The target is a phage protein from bacteria.

Target sequence: MTNIVYRIQDADGRGPWKLGFSRHWVEDRDDHDLLIPWYREFGRVDQRAIVGMHIGCGCRTEEQLRRWFTPTEYARLVEFGYRAVQMEVGRILAESNIQCVFERVRPLRWDVEPFALYEIGVKGVTA

Starting minibinder sequence: LPEGVRLGKVEANASREILERIAEKIYRRFSPVYPNGEYILDIQQDKVDPDILIVEVEVREGGEIVNIITVVFWSEAEVLAD

Computed backbone of the complex, before any changes:
């Protein structure tokens, strides 16, 4: 059974909410309070993870990912070297209409498929 | 701190004892997976629940980042357990 998850991450697999960074790309939006972190939404998630198995957070659909990132935010993140990616993951441990927590079978930076979450101008063609 | 574990950015109201215990738990959990691993820990307190500590673990081998892992502790009691 293969599950697909969508994320925005840099070349190392790091998400865009790292300490001190979000002020550089986040727009002033009235819906940010509805987009809560996974650990507050789901609480404790599966304690049966084995040694070497990690968890990650992302979206089950591209539409969910678009709720987290506007076209402007996405364009800013692309300029910082971030990309939208899809990846094969293990079990889905928890999910909602905005996000999921999943078991990872691979490091976040390997075996991801980049895609365009939004269309960016022709001179800004992303890799 | 365990050999190969370093603190990066720390934005939490946690004692040095708590930070060192976090580092020990990270090392014990991940060193079997990354026998030559070095770990840089960014630690922050949740903005809504101050008992929650979020640890972002940057795992390096041979100077290259090989994984980024998030570990959450829901209380200082959880950090001190064991």
């Amino acid at each position: 059974m293969t599950n697909i998850v969508y994320r925005i991450q840099d070349a190392d697999g790091r998400g865009p909410w790292k300490l001190g960074f979000s002020r550089h790309w986040v727009e002033d939006r009235d819906d940010h309070d509805l987009l809560i972190p996974w650990y507050r939404e789901f609480g404790r998630v599966d304690q049966r993870a084995i040694v070497g198995m990690h968890i990650g957070c992302g979206c089950r659909t591209e539409e969910q990912l678009r709720r987290w990132f506007t076209p402007t935010e996405y364009a800013r993140l692309v300029e910082f070297g971030y990309r939208a990616v899809q990846m094969e993951v293990g079990r889905i441990l928890a999910e909602s209409n905005i996000q999921c927590v999943f078991e990872r079978v691979r490091p976040l930076r390997w075996d991801v498929e980049p895609f365009a979450l939004y269309e960016i101008g022709v001179k800004g063609v992303t890799a | 701190l365990p050999e190969g574990v370093r603190l990066g950015k720390v934005e939490a109201n946690a004692s040095r004892e708590i930070l060192e215990r976090i580092a020990e738990k990270i090392y014990r959990r991940f060193s079997p997976v990354y026998p030559n691993g070095e770990y840089i820990l960014d630690i922050q307190q949740d903005k809504v629940d101050p008992d929650i500590l979020i640890v972002e673990v940057e795992v390096r081998e041979g100077g290259e980042i090989v994984n980024i892992i998030t570990v959450v502790f829901w209380s200082e009691a959880e950090v001190l357990a064991d």

All structures and changes in binding described here are computed predictions, with no measurement to confirm them.

## Mutant 1: Arg29 and Ile52

Binder Arg29, which grazes target Val51 and Met53, changes to Ile, and Ile52, which rests on target Tyr39, changes to Asp. The predicted effect is strongly negative. No reliable pose emerges, so there are no new contacts to inspect. A charge replacing a hydrophobic neighbor of the tyrosine may be costly, though either substitution could be responsible.

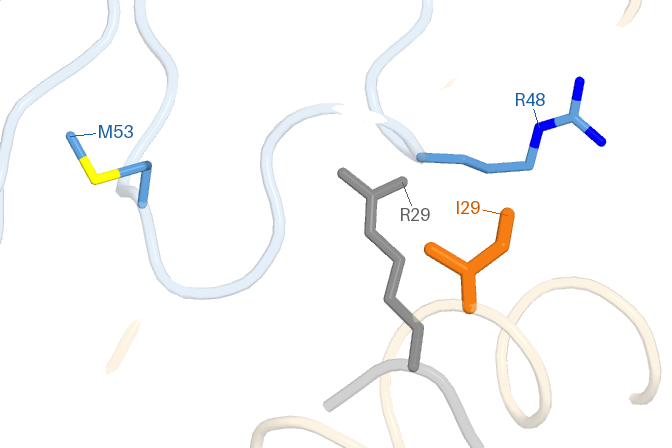
Arg29 to Ile near target Arg48 and Met53, with the old side chain gray, the new one orange and target residues blue. Here and below, any dashes link polar atoms that lie close in one sampled model; the text follows the consensus of the predictions, so the two can differ.

## Mutant 2: Ala14 and Glu78

The substitutions are Ala14 to Val, at a binder position with no steady target contact, and Glu78 to Asp, which shortens an acid paired with target Arg44. Their predicted effect is positive, and this mutant becomes the working design.

Val14 stays out of contact and Asp78 keeps the salt bridge. The pose shifts: binder Asn67 now packs against target His54 and hydrogen-bonds to it and to the Met53 backbone, while binder Asp46 loses its packing on target Arg40. The new polar contacts may explain the gain.

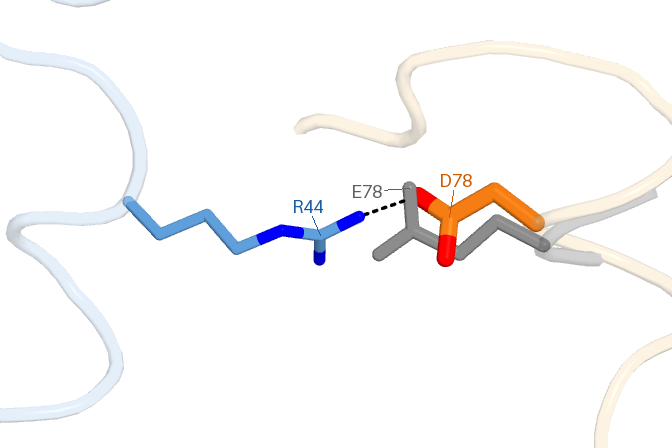
Glu78 to Asp beside target Arg44, with the old binder laid onto the new pose.

## Mutant 3: Asp46 and Asn67

Binder Asp46, which hydrogen-bonds to target Tyr39 and forms a salt bridge with Arg40, becomes Asn. Asn67, the partner of target Met53 and His54, becomes Glu. Here the predicted effect is strongly negative, and the complex cannot be modelled with confidence. Asn lacks the charge for a salt bridge, and Glu lacks the amide's hydrogen-bond donor, so both sites may suffer.

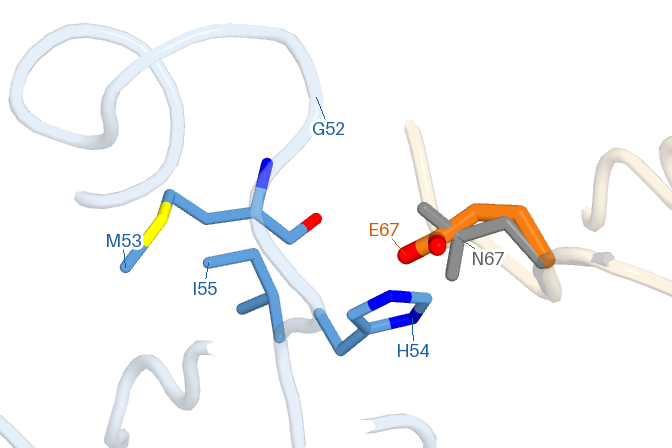
Asn67 to Glu by target Gly52, Met53, His54 and Ile55, with the mutant laid onto the earlier pose.

## Mutant 4: Tyr34 and Asn67

This mutant combines Tyr34 to Ser, where the binder only brushes target Gly52, with Asn67 to Ser at the contact with target Met53 and His54. The pair has a large negative predicted effect.

Ser34 makes no steady contact. Ser67 still hydrogen-bonds to target His54 but loses the packing and the bond to Met53, perhaps because it is too short. Binder Thr70 also leaves target Trp38, while Ile68 picks up target Asp12.

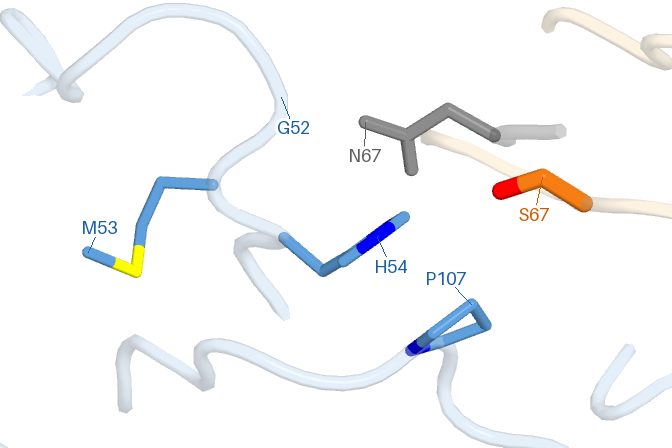
Asn67 to Ser, with target Gly52, Met53, His54 and Pro107.

## Mutant 5: Glu11, Arg29 and Trp74

Binder Glu11, lying against target Leu19, becomes Asp. Arg29, now hydrogen-bonded to the backbone of target Asp46, becomes Glu. Trp74, which covers target Tyr39, Gly43 and Arg44, becomes Lys.

The predicted effect is sharply negative, with no dependable pose. Glu cannot donate the arginine's hydrogen bond, and Lys puts a positive charge where a ring lay against target Arg44. Either could plausibly unsettle the complex.

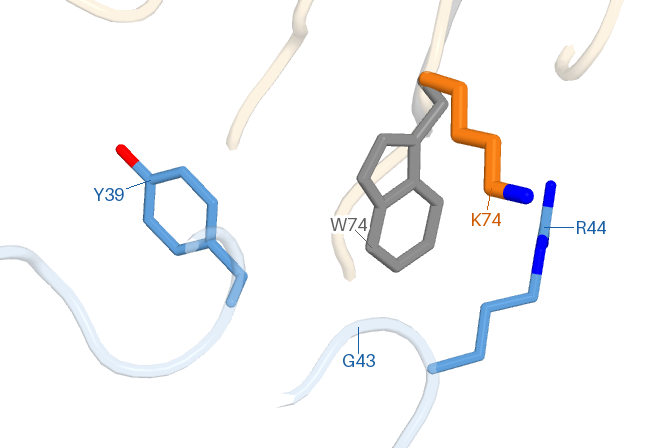
Trp74 to Lys by target Tyr39, Gly43 and Arg44, with the mutant laid onto the earlier pose.

## Mutant 6: Arg29 and Ile43

Arg29 to Thr alters the binder residue that bonds to the target Asp46 backbone, and Ile43 to Met alters one at the fringe of target Leu19. The predicted effect is negative. Met43 remains marginal and Thr29 has no steady contact, so the loss of arginine's reach is the likelier cause.

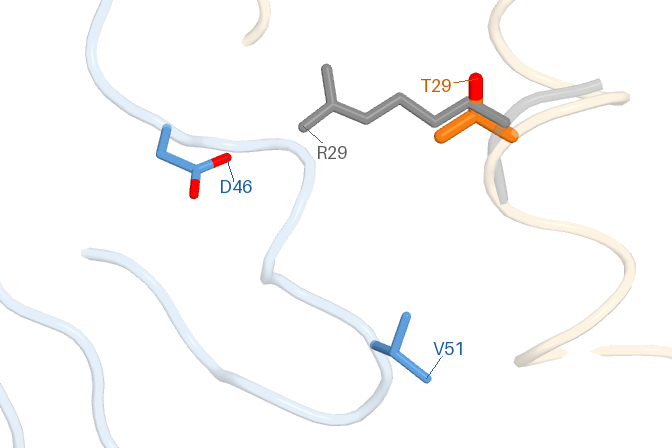
Arg29 to Thr near target Asp46 and Val51.

## Mutant 7: Glu58 and Trp74

Binder Glu58, salt-bridged to target Arg14, changes to Val, and Trp74, over target Tyr39, Gly43 and Arg44, changes to His. Together they have a positive predicted effect, and both enter the working design.

Val58 hardly reaches target Arg14, but binder Asp42 takes over the salt bridge. His74 keeps target Gly43 and Arg44 while releasing Tyr39. Binder Arg29 and Val33 gain packing on target Val51 and Gly52, respectively. These gains may outweigh the losses, though neither substitution can be credited alone.

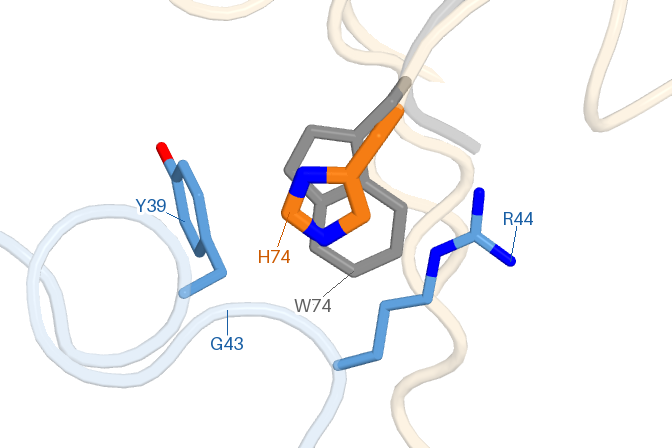
Trp74 to His, with target Tyr39, Gly43 and Arg44.

## Mutant 8: Glu11 and Ile68

Next come Glu11 to Arg, beside target Leu19, and Ile68 to Glu, where the binder packs against target Arg14. The predicted effect proves strongly negative.

Both residues keep their packing, and Glu68 even adds a salt bridge to target Arg14, so the contacts do not explain the result. A new ion pair does not guarantee a gain, since charged groups must give up water to form it.

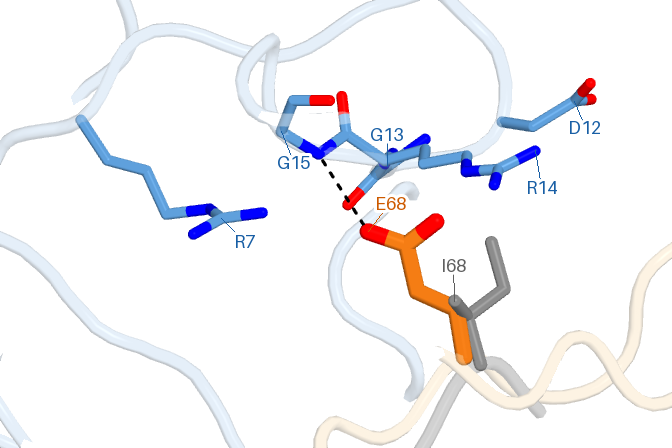
Ile68 to Glu among target Arg7, Asp12, Gly13, Arg14 and Gly15.

## Mutant 9: Glu11 and Val48

Binder Glu11, against target Leu19, becomes Met, and Val48, against target Arg40, becomes Trp. This gives a negative predicted effect.

Each keeps its partner, and binder His74 gains target Tyr39. However, packing disappears between binder Asp46 and target Arg40, binder Val33 and target Gly52, and binder Asp42 and target Leu19. The bulky indole may disturb the fit around the arginine.

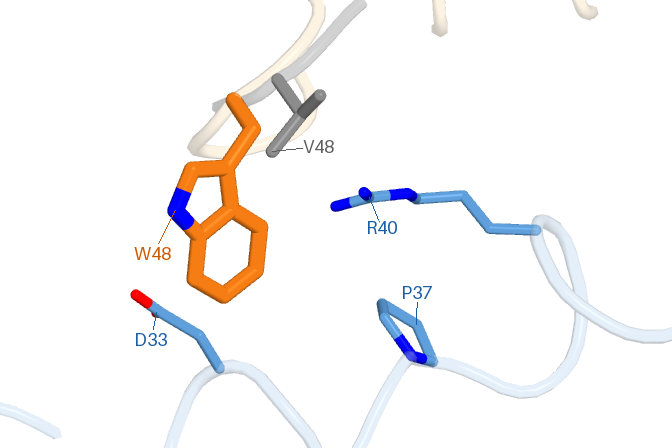
Val48 to Trp near target Asp33, Pro37 and Arg40.

## Mutant 10: Val33 and Val48

Two binder valines change: Val33 to Ala over target Val51 and Gly52, and Val48 to Glu against target Arg40. The predicted effect is negative.

Glu48 adds a salt bridge to target Arg40, and binder His74 reaches target Tyr39. Ala33, though, scarcely meets its former partners, and binder Arg29 comes off target Val51. Thinner packing on this loop probably costs more than the salt bridge returns.

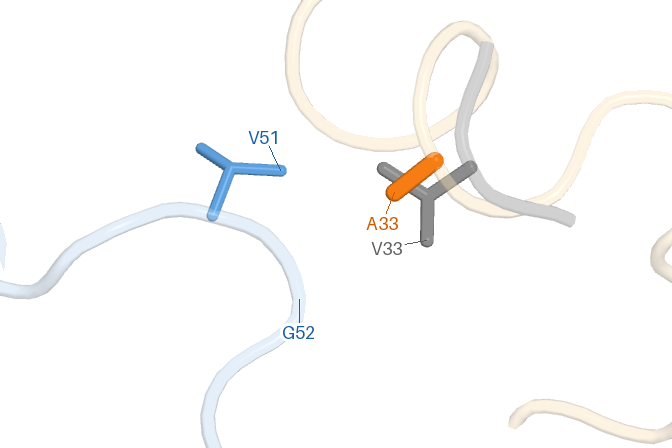
Val33 to Ala beside target Val51 and Gly52.

## Mutant 11: Arg29 and Asn67

Arg29 to Leu, at the binder's contact with target Val51, accompanies Asn67 to Ser, at target Met53 and His54. The result is a strongly negative predicted effect.

Leu29 only skims target Arg48 and Val51, and Ser67 again retains just its bond to target His54. Binder Phe30, Asp42 and Thr70 lose their packing on target Val51, Leu19 and Trp38, respectively. Both mutants carrying Ser67 fare poorly, which suggests that the amide matters.

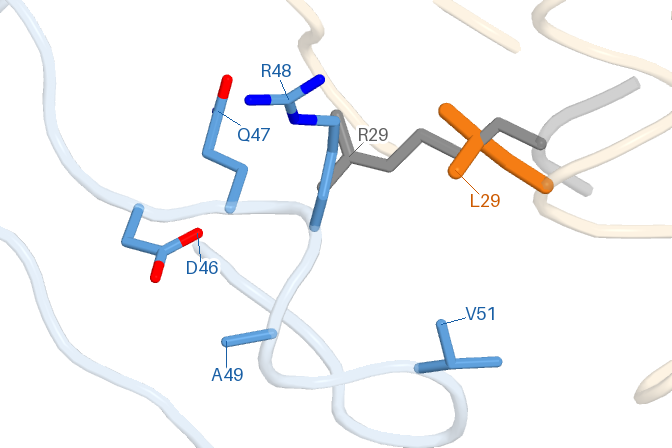
Arg29 to Leu, with target Asp46, Gln47, Arg48, Ala49 and Val51.

## Mutant 12: Gln44, Val58 and Ile69

Binder Gln44, resting on target Leu19, becomes Glu. Val58, at the edge of target Arg14, returns to Glu. Ile69, a loop residue with no steady contact, becomes Pro. The predicted effect is positive, and the working design takes all three.

Glu44 stays on target Leu19, and Pro69 lightly touches target Ile55. Glu58 recovers the salt bridge with target Arg14, while binder Asp42 leaves both that arginine and Leu19, and binder Val33 leaves target Gly52. The restored pairing or a stiffer loop may help, but their contributions cannot be separated.

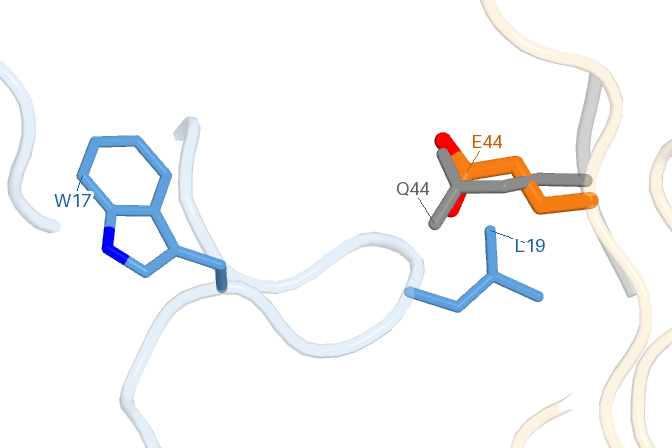
Gln44 to Glu near target Trp17 and Leu19.

## Mutant 13: Glu11 and Glu44

Glu11 to Asp and Glu44 to Trp alter two binder residues that lie against target Leu19. The predicted effect is neutral, and the working design stays as it is. Both new side chains keep the contact, suggesting some freedom of size here. Asp11 thus looks an unlikely sole cause of the lost pose in mutant 5.

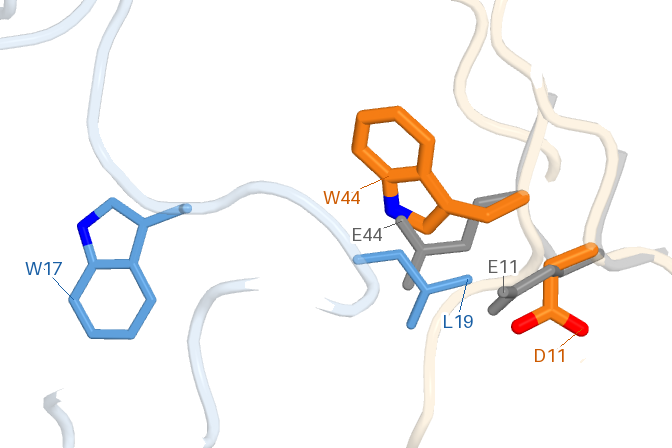
Glu44 to Trp and Glu11 to Asp, with target Trp17 and Leu19.

## Mutant 14: Asp46 and Glu58

Binder Asp46, which engages target Tyr39 and Arg40, changes to Ser, and Glu58, paired with target Arg14, changes to Lys. The predicted effect is heavily negative, and no trustworthy pose is found. Neither replacement can form a salt bridge with arginine, and Lys58 may repel it. Both mutants lacking binder Asp46 lose their pose, although each carries another substitution.

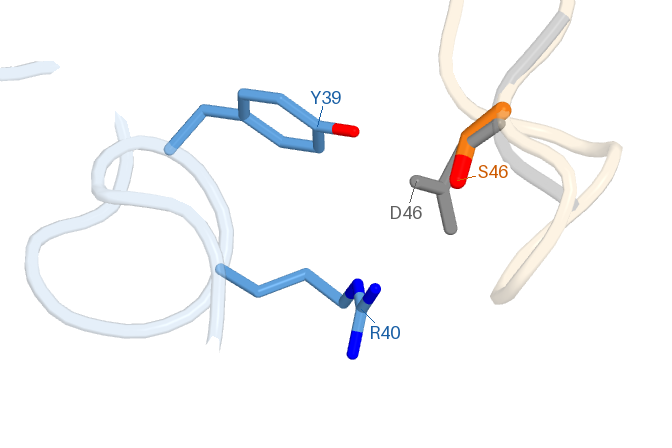
Asp46 to Ser by target Tyr39 and Arg40, with the mutant laid onto the earlier pose.

## Mutant 15: Glu58 and Val72

Glu58 to Asn neutralizes the binder's partner for target Arg14. Val72 to Ile enlarges a residue that sits on target Trp38 and Tyr39 and makes a backbone hydrogen bond to target Asp46. A large negative effect is predicted.

Asn58 has little contact with target Arg14. Ile72 keeps both rings but loses the backbone bond. Binder Arg29 and Phe30 leave target Val51, and binder Asp46 stops packing on target Arg40, despite new packing by binder Ile65 and Pro69. Since an earlier design accommodates Val58, crowding by Ile72 may contribute.

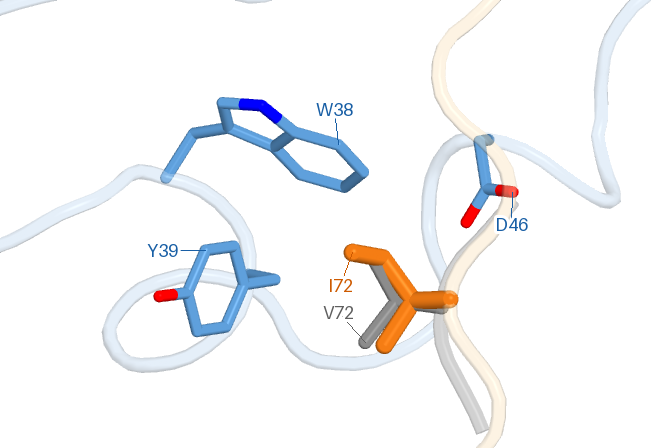
Val72 to Ile against target Trp38, Tyr39 and Asp46.

## Mutant 16: Phe30 and Pro69

Binder Phe30, packed against target Val51, becomes Arg, and Pro69, just touching target Ile55, becomes Glu. For this pair the predicted effect is strongly negative.

Arg30 hydrogen-bonds to the target Met53 backbone, and Glu69 finds no steady partner. Polar contacts also appear from binder Tyr34 to target His54 and binder Glu56 to target Arg14. Yet binder positions 29, 30 and 33 all lose target Val51, and these additions seem a poor exchange for that hydrophobic cluster.

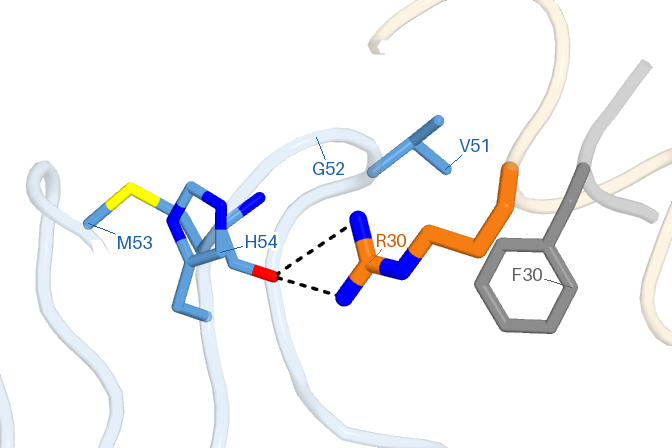
Phe30 to Arg, with target Val51, Gly52, Met53 and His54.

## Mutant 17: Tyr34, Asp42 and Pro69

The binder substitutions are Tyr34 to Asp, Asp42 to Pro and Pro69 to Tyr, at light contacts with target Gly52, Leu19 and Ile55, respectively. Their predicted effect is strongly negative.

Tyr69 packs against target His54, while Asp34 and Pro42 have no steady contact. Binder Asn67 loses its bond to target Met53, and binder Arg29 and Phe30 lose target Val51. Proline lacks a backbone NH and may distort the strand at position 42, or Tyr69 may displace its neighbors.

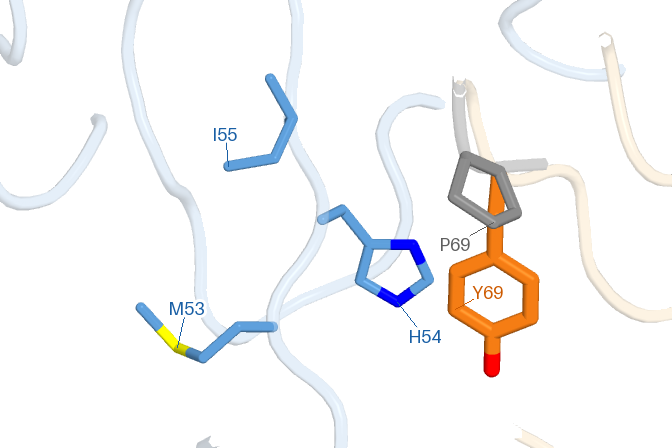
Pro69 to Tyr near target Met53, His54 and Ile55.

## Mutant 18: Glu44, Ile54 and His74

Binder Glu44, on target Leu19, changes to His; Ile54, on target Tyr39, to Phe; and His74, on target Gly43 and Arg44, to Leu. The predicted effect is negative, by a wide margin.

His44 and Phe54 keep their partners, but Leu74 holds only target Arg44. Binder Lys9 and Asp46 lose packing on target Leu19 and Arg40, respectively. Phe54 may be too large, or a flat ring at position 74 may lie better across the target helix.

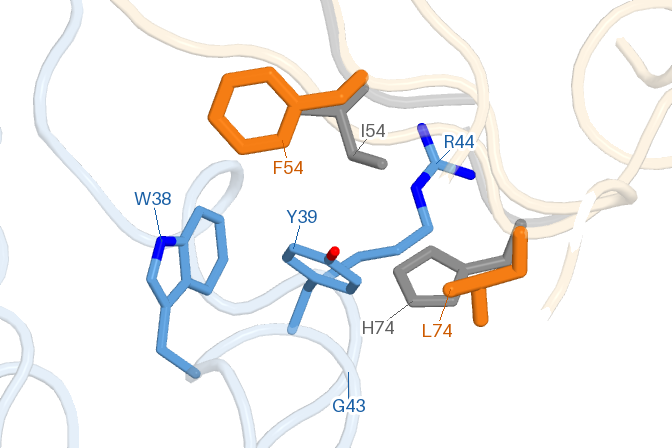
His74 to Leu and Ile54 to Phe, with target Trp38, Tyr39, Gly43 and Arg44.

## The resulting design

Mutant 12 is the best design overall, with a confidently modelled interface and far better predicted binding than the start. It carries Ala14 to Val, Gln44 to Glu, Ile69 to Pro, Trp74 to His and Glu78 to Asp, with Glu58 restored.

Final sequence: LPEGVRLGKVEANVSREILERIAEKIYRRFSPVYPNGEYILDIEQDKVDPDILIVEVEVREGGEIVNIPTVVFHSEADVLAD

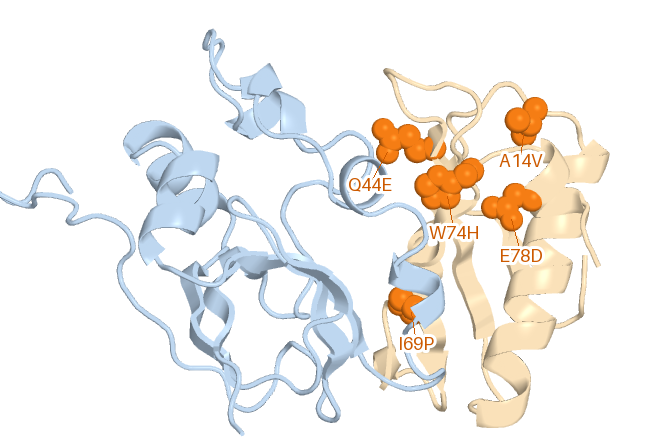
The final complex, with the target pale blue, the binder pale orange and side chains that differ from the start as orange spheres.

## What the target wants

Because every mutant combines substitutions, these preferences are inferences. The predictions favor modestly sized side chains on target Trp38 and Tyr39, supplied by binder Ile52, Ile54, Thr70 and Val72, and a ring such as His74 over target Gly43 and Arg44. They favor acids facing the target's arginines: above all binder Asp46 at Arg40, along with Asp78 at Arg44 and Glu58 at Arg14, where a neighboring acid can stand in.

Around target Val51, they favor binder Phe30 and Val33 for hydrophobic packing, with Arg29 reaching the target backbone. Binder Asn67 supplies the amide that suits target Met53 and His54. Target Leu19 appears less selective about binder positions 11 and 44.

The predictions argue against shortening binder Arg29, Val33 or Asn67, adding bulk at positions 48, 54 or 72, placing lysines opposite the target's arginines, and trading hydrophobic packing for extra polar contacts.